# Side-chain replacements in a minibinder against RimM

The target was RimM, a bacterial maturation factor that assists assembly of the small ribosomal subunit.

Target sequence: MATRVSSPPRPVSFGHFVRRPVKAGGRAGSPESGVESVASLPDDAIEVGAVVDAYGVKGWLKITPHAGVGSSGGALLRARSWWLVKGGVCRAAQVVSSKAHSATVVAQLAGCADRDQAFALRGATVHVRRADFPALERDEYYWVDLIGLAVVNEFGDALGQVVALMDNGAHSILRVEYDEVGRDGRIKKAQRLIPFVDAYVKTVEPSDRRIVVDWGMDY

Starting binder, 67 residues: QFFRVARKLKLDTKEDRRKIELMKELSISFQRFFNENGDDDDDDDDELIEEFFRKNKELMKEISSSV

Structure prediction before any mutation:
């Protein structure tokens, strides 16, 4: 069962950069959390969850994965480097250990050694590089890789660009945005909603940034 | 964890073909609803989506029943 039948999630934003705080050097490296600050996120960083609590007294963290992950923990469990963002500060962390724990992930980060240091990270968003995401089966795609692709039909008509996906519990739907001329002569955005199933989506060509569909322009 | 999608249908029966046609009908209906009721303000998209599915609850159940 999909985690959201009636309300498909959308990523809020990607490529979120965090500028280093301008601070005079009165503090040793990263004393409050034990995790070193860095200037910015990697260019391909994807927010995948948030630190919600300390876990135990030895510096472990409890992370809630963002919606849509199911039970696997996915990239959080596979990645050995995380980036954490809190209060405009970006931190780079080596993951010493991580494991699924109920609907959460618990993890030990290098340098984060006690409960106080773990509490300092509470509320941080957790990011993983897209390059570190688990490989997918053939004909599986991450939503982040489909957003922005051009959509054309088998006749060569341009149908628009993918702006979002939706999940109705049985299948996903591409939200494809295009320009149309409104009744008042102004250009406005409109959307086509194309079921992401092989009956209608014929090829997905991420390297060509294109999806080919069996779908009409005039529906 | 990040949302993933596969485009395969696993069933190959008369019921699968019927569900494929229902998916198309639902999507066309949703597209018309969304374009007629949506505006440039993306903040209300979730409310429109919820309203549409509420109005089409029986069709959604039929499409979802074998997944």
């Amino acid at each position: 069962m999909a985690t959201r039948v009636s309300s498909p999630p959308r990523p809020v934003s990607f490529g979120h950069f965090v500028r280093r705080p301008v601070k005079a050097g009165g503090r040793a490296g990263s004393p409050e959390s034990g995790v070193e600050s860095v200037a910015s996120l990697p260019d391909d960083a994807i927010e995948v969850g948030a630190v919600v609590d300390a876990y135990g007294v030895k510096g472990w963290l409890k992370i809630t994965p963002h919606a849509g992950v199911g039970s696997s923990g996915g990239a959080l469990l596979r990645a050995r480097s995380w980036w954490l963002v809190k209060g405009g500060v970006c931190r780079a962390a080596q993951v010493v250990s991580s494991k699924a724990h109920s609907a959460t992930v618990v993890a030990q980060l290098a340098g984060c050694a006690d409960r106080d240091q773990a509490f300092a990270l509470r509320g941080a968003t957790v990011h993983v590089r897209r390059a570190d995401f688990p490989a997918l089966e053939r004909d599986e795609y991450y939503w982040v890789d489909l957003i922005g692709l051009a959509v054309v039909n088998e006749f060569g008509d341009a149908l628009g660009q993918v702006v979002a996906l939706m999940d109705n519990g049985a299948h996903s739907i591409l939200r494809v945005e295009y320009d149309e001329v409104g009744r008042d002569g102004r250009i406005k955005k409109a959307q086509r909603l194309i079921p992401f199933v092989d009956a209608y989506v014929k090829t997905v060509e991420p390297s060509d940034r294109r999806i080919v569909v069996d779908w009409g322009m005039d529906y | 964890q990040f949302f993933r999608v596969a485009r395969k249908l696993k069933l190959d029966t008369k019921e699968d073909r019927r569900k494929i046609e229902l998916m198309k009908e639902l999507s066309i209906s949703f597209q018309r609803f969304f374009n007629e009721n949506g505006d440039d303000d993306d903040d209300d998209d979730d409310e429109l989506i919820e309203e549409f599915f509420r109005k089409n609850k029986e069709l959604m159940k039929e499409i979802s029943s074998s997944v």

The site comprised a target strand at E140–Y142, a loop around F196–Y200, and a largely hydrophobic surface including M166, L193, W215 and Y219. The binder's N-terminal segment paired with the strand, while its two helices lay against the hydrophobic surface. All structures and changes in binding were predicted computationally, and none was measured experimentally. Each variant was compared with the parent sequence, meaning the best design up to that point.

## I28H/D46L

With I28H/D46L, the modelled interface deteriorated. In the binder's first helix, I28 had packed against target W215 and Y219, whereas histidine reached only Y219. Binder position 46, in the second helix, made no persistent contact in either form. Poorer aromatic packing was a plausible cause, although the replacements were not separated.

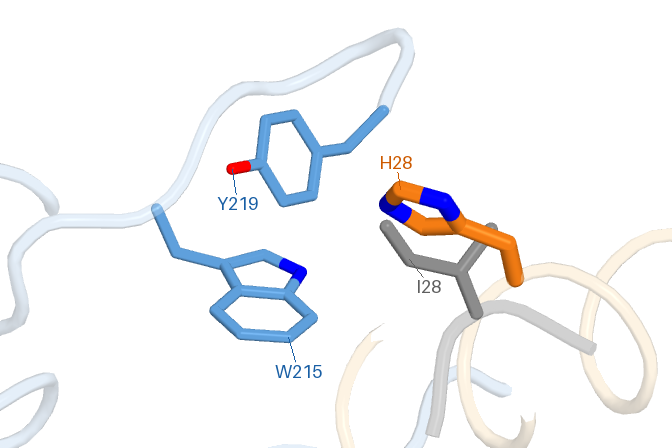
I28H, with the old side chain in gray, the new one in orange, and target W215 and Y219 in blue. Here and below, any dashes link polar atoms that lie close in one sampled model; the text goes by what most predictions agree on, which may be fewer bonds.

## F2P

The F2P variant was expected to be a stronger binder, and it became the parent sequence. Near the binder's N-terminus, phenylalanine had rested on target I46 and F133, while proline lay against V144. The strand pairing also moved by one residue: binder R4 and A6 now formed the backbone hydrogen bonds to target W143 and Y141, in place of F3 and V5. Proline restricts the backbone and may have favored this register.

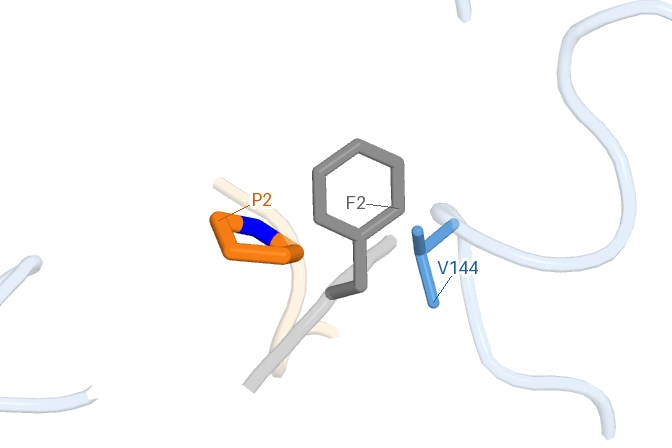
F2P near target V144, with the old binder laid onto the new pose.

## L11Y/S27P

L11Y/S27P gave a binder expected to be weaker. In the binder's loop, tyrosine preserved leucine's contacts with target V197 and D198. In the first helix, proline lost the serine's hydrogen bond to the target L193 backbone and its packing on W215. Lacking a hydroxyl and fitting poorly within helices, proline was the likelier cause.

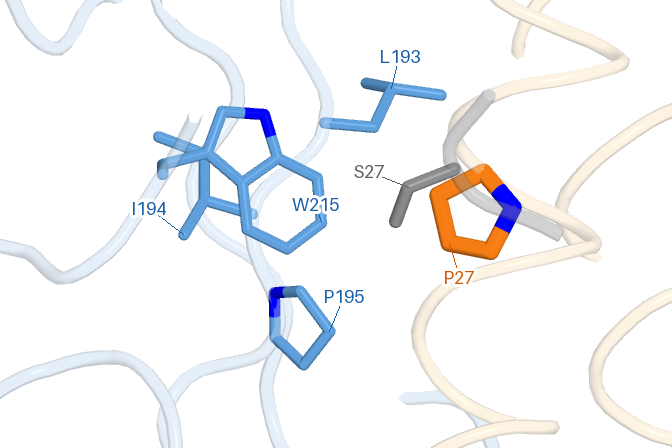
S27P beside target L193, I194, P195 and W215.

## L26F

L26F left the modelled interface about as good as before. Leucine, in the binder's first helix, had no lasting contact, and the larger phenylalanine reached target I173. This extra hydrophobic contact brought no evident benefit, and the parent sequence was retained.

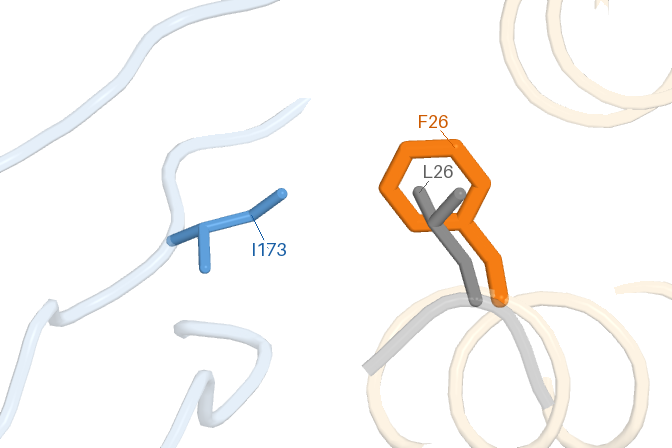
L26F beside target I173.

## R4Q

After R4Q, predicted binding was essentially unchanged. Glutamine, just ahead of the binder's strand, gave up the salt bridge to target D167 but kept the backbone hydrogen bond and packing with W143. The charge therefore appeared dispensable.

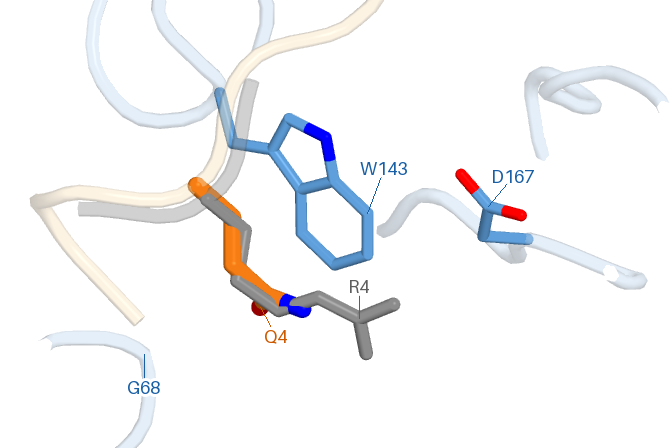
R4Q with target G68, W143 and D167.

## L9H/F53Y

The L9H/F53Y variant was expected to bind much like the parent sequence. In the binder's loop, histidine still touched target H171 and hydrogen-bonded to the D198 backbone, but the bond to F196 disappeared. In the second helix, the more polar tyrosine contacted target N168 instead of M166. Together these changes were tolerated.

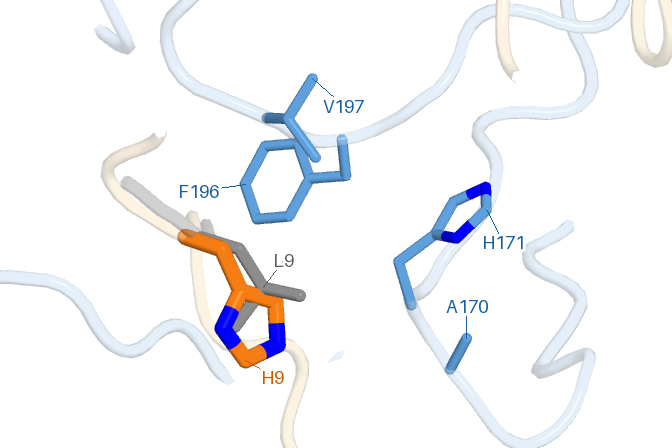
L9H among target A170, H171, F196 and V197.

## K24P/F30R

With K24P/F30R, the modelled interface deteriorated sharply. Binder K24 had lain against target Y200, W215 and Y219, hydrogen-bonding to the last, and binder F30 had packed on target L193. Neither new residue held a contact, and the pose shifted, taking binder I20 away from target A199 and Y200. Proline could have distorted the first helix, and arginine brought charge to a hydrophobic surface, so either might have been responsible.

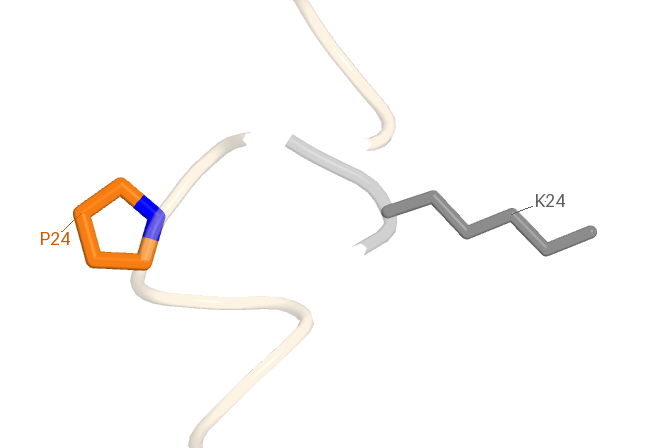
K24P, with the old binder laid onto the new pose and no target residue close enough to be drawn.

## K8R/I20V

K8R/I20V made little difference to predicted binding. Arginine, just beyond the binder's strand, kept lysine's contacts with the target loop from F196 to K202 and added a salt bridge to D139. In the first helix, the smaller valine maintained the contacts with target A199 and Y200. Both replacements were conservative, and the added ion pair gave no net gain.

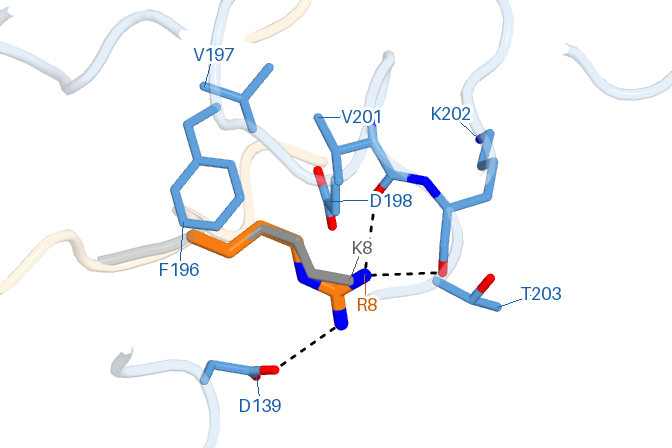
K8R with target D139, F196, V197, D198, V201, K202 and T203.

## R4F

For R4F, the modelled interface neither improved nor deteriorated appreciably. Phenylalanine exchanged the salt bridge to target D167 for packing on G68 and V69, while the W143 contacts persisted. As with glutamine, the backbone pairing seemed more important than the side chain.

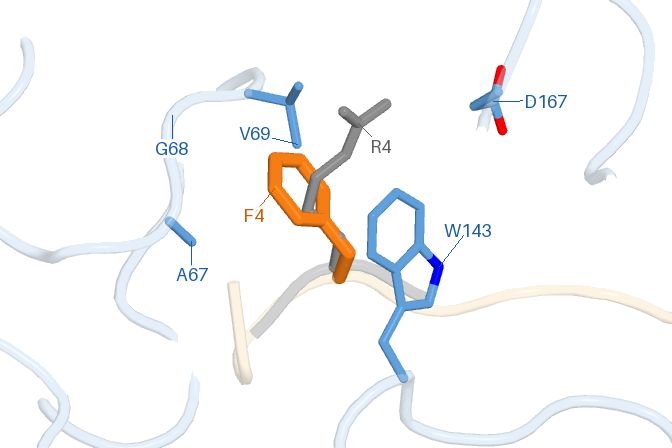
R4F with target A67, G68, V69, W143 and D167.

## V5D/F53Y

A weaker binder was expected from V5D/F53Y. Valine, in the binder's strand, had packed against target L136, E140 and Y142. Aspartate left this patch and only grazed target I46, E47, A67 and V144 in a shifted pose. Tyrosine again moved from target M166 to N168, a change tolerated earlier. Suspicion thus fell on aspartate, which forms strands poorly and would place a negative charge beside target E140.

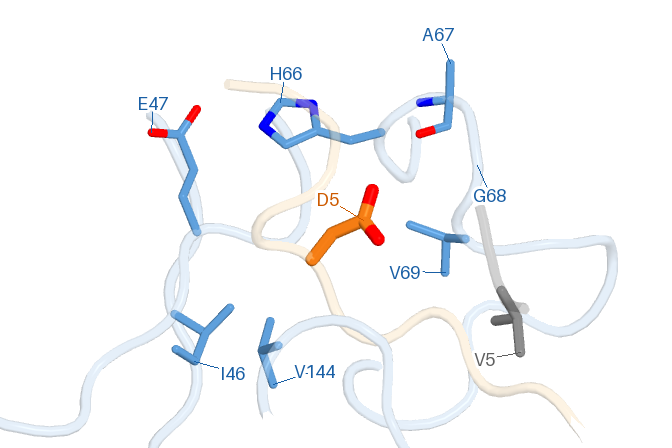
V5D near target I46, E47, H66, A67, G68, V69 and V144, with the old binder laid onto the new pose.

## F30L

The F30L variant was expected to be a comparable binder. Leucine preserved the first helix's packing on target L193 and also touched M166. An aliphatic side chain apparently served this hydrophobic surface as well as a ring.

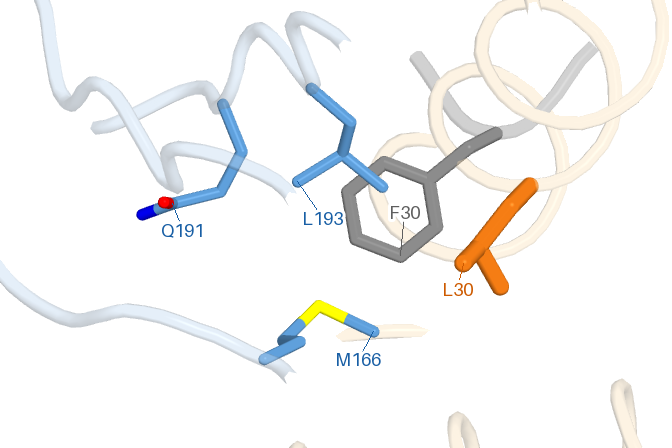
F30L with target M166, Q191 and L193.

## F30V/I49Q

Under F30V/I49Q, the modelled interface held roughly steady. Valine still reached target L193. In the second helix, glutamine kept isoleucine's contact with target M166 but lost that with R175. Binder F52 newly packed on target M166 and I173, perhaps compensating for the reduced hydrophobic bulk.

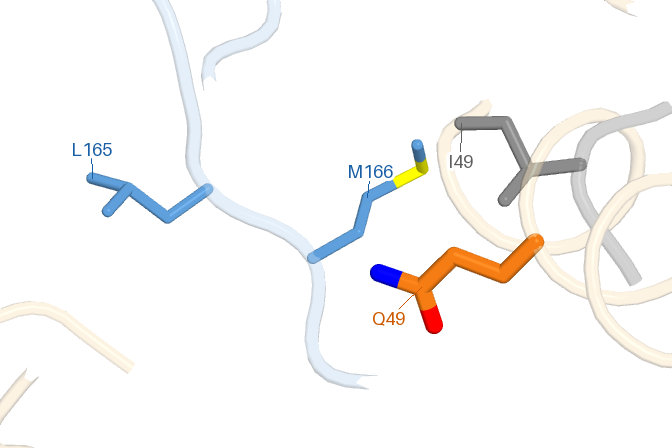
I49Q near target L165 and M166, with the old binder laid onto the new pose.

## R7M/F30Y

R7M/F30Y did not noticeably alter predicted binding. Methionine, in the binder's strand, lost arginine's salt bridges to target E137 and E140 but still packed on E140. Tyrosine rested on target L193 as phenylalanine had. The ion pairs seemed to contribute little, possibly because water competes for charged groups at the surface.

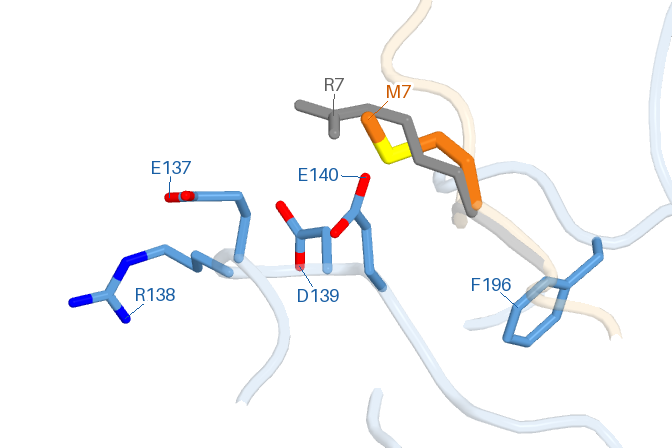
R7M with target E137, R138, D139, E140 and F196.

## R7K/D46L

With R7K/D46L, the binder was expected to be about as strong as before. Lysine packed against target D139 and E140 without retaining arginine's salt bridges, despite its charge. Binder D46 had only brushed target R175, so its replacement by a leucine with no persistent contact removed little.

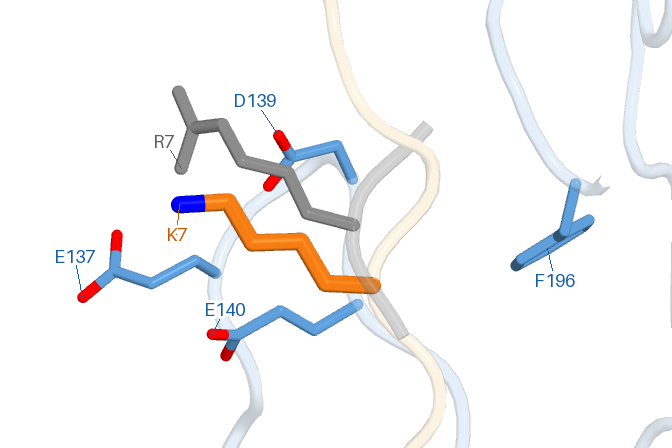
R7K with target E137, D139, E140 and F196.

## A6S

A6S caused the modelled interface to deteriorate. Alanine, in the binder's strand, had paired with the target Y141 backbone and packed on F196, whereas serine made only glancing contact with D139, E140 and F196. The pose shifted, and binder F3 paired with target W143 as in the starting design. A hydroxyl was probably ill suited to this nonpolar spot, and the loss suggested that the strand register was easily upset.

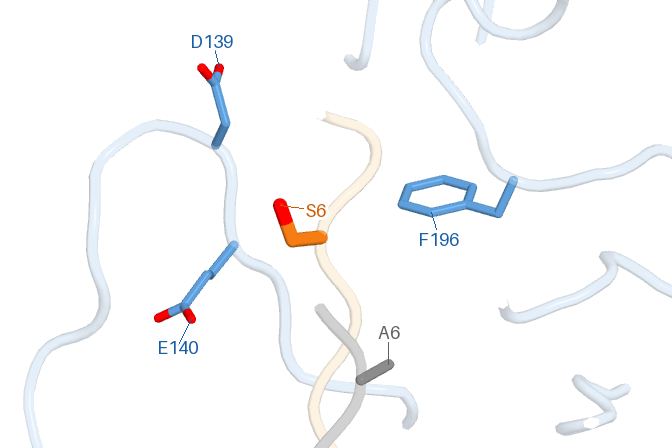
A6S near target D139, E140 and F196, with the old binder laid onto the new pose.

## I28L/F53M

The I28L/F53M variant showed no clear change in the modelled interface. Leucine packed on target Y219 just as isoleucine had, consistent with their similar size and hydrophobicity. Methionine, like tyrosine before it, contacted target N168 rather than M166, suggesting some freedom at binder position 53.

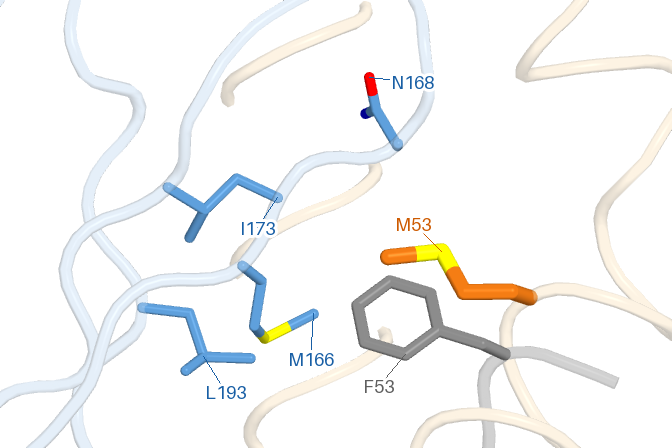
F53M with target M166, N168, I173 and L193.

## R7K

On its own, R7K was expected to make the binder neither stronger nor weaker. Lysine again packed on target E140 without the salt bridges to E137 and E140. This single replacement supported the inference that those bridges were dispensable.

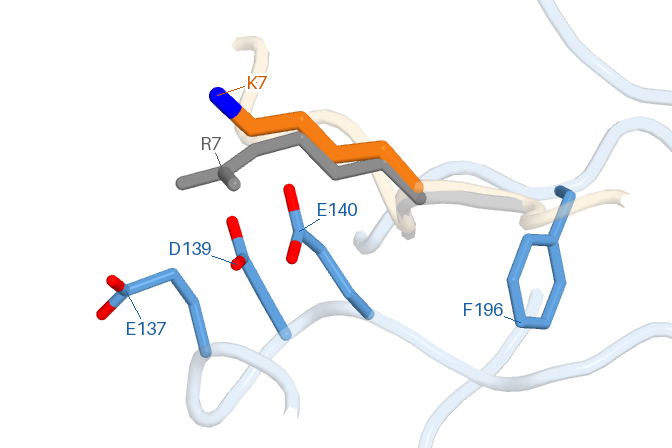
R7K alone, with target E137, D139, E140 and F196.

## K8I/S64R

With K8I/S64R, the modelled interface improved, and both replacements were carried forward. Isoleucine gave up lysine's hydrogen bonds to the target V201 and K202 backbone. It kept the backbone bond to D139 and the packing on F196, V197 and D198, and newly reached Y141. At the end of the second helix, arginine only skimmed target N168 and A170, much as serine had skimmed A170. Elsewhere, binder N35 gained a hydrogen bond to target Y178, and binder F53 reached target L193. A branched hydrophobic residue among aromatic rings offered the readier explanation, but neither replacement was tested alone.

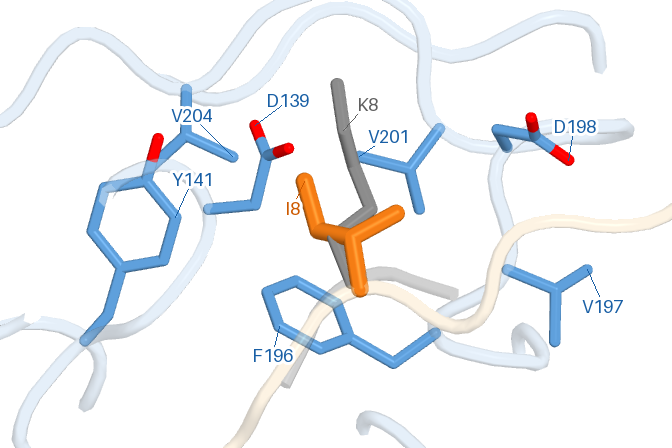
K8I among target D139, Y141, F196, V197, D198, V201 and V204.

## The resulting design

The best design carried F2P/K8I/S64R. It was expected to be a much stronger binder than the starting design, and its interface was predicted with confidence.

Final sequence: QPFRVARILKLDTKEDRRKIELMKELSISFQRFFNENGDDDDDDDDELIEEFFRKNKELMKEIRSSV

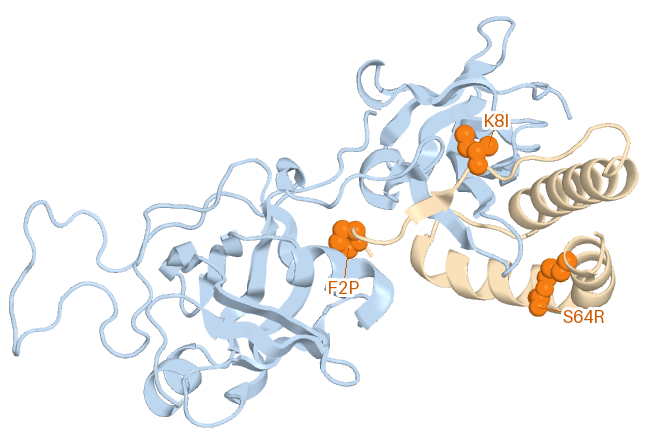
The final complex, with the target in pale blue, the binder in pale orange, and side chains differing from the start as orange spheres.

## What the predictions favored against RimM

The predictions favored an N-terminal binder segment held in register by backbone hydrogen bonds from positions 4, 6 and 8 to target W143, Y141 and D139. Its preferred side chains were nonpolar: proline at 2, valine at 5 against target L136 and Y142, alanine at 6 against F196, and probably isoleucine at 8 against Y141 and F196. Binder positions 4 and 7 accepted varied side chains, and their salt bridges appeared unnecessary.

In the first helix, the better models kept a branched hydrophobic residue at 20 against target A199 and Y200, lysine at 24 along Y200, W215 and Y219, and serine at 27 bonded to the L193 backbone. Isoleucine or leucine suited binder position 28, while position 30 accepted phenylalanine, leucine, valine or tyrosine. The second helix, lying over target M166, tolerated the changes tried at positions 49 and 53 without clear gain.

The predictions argued against serine at binder position 6 and, less directly, aspartate at 5. Proline at 24 or 27, arginine at 30 and histidine at 28 also seemed best avoided, although each was tested only alongside another replacement.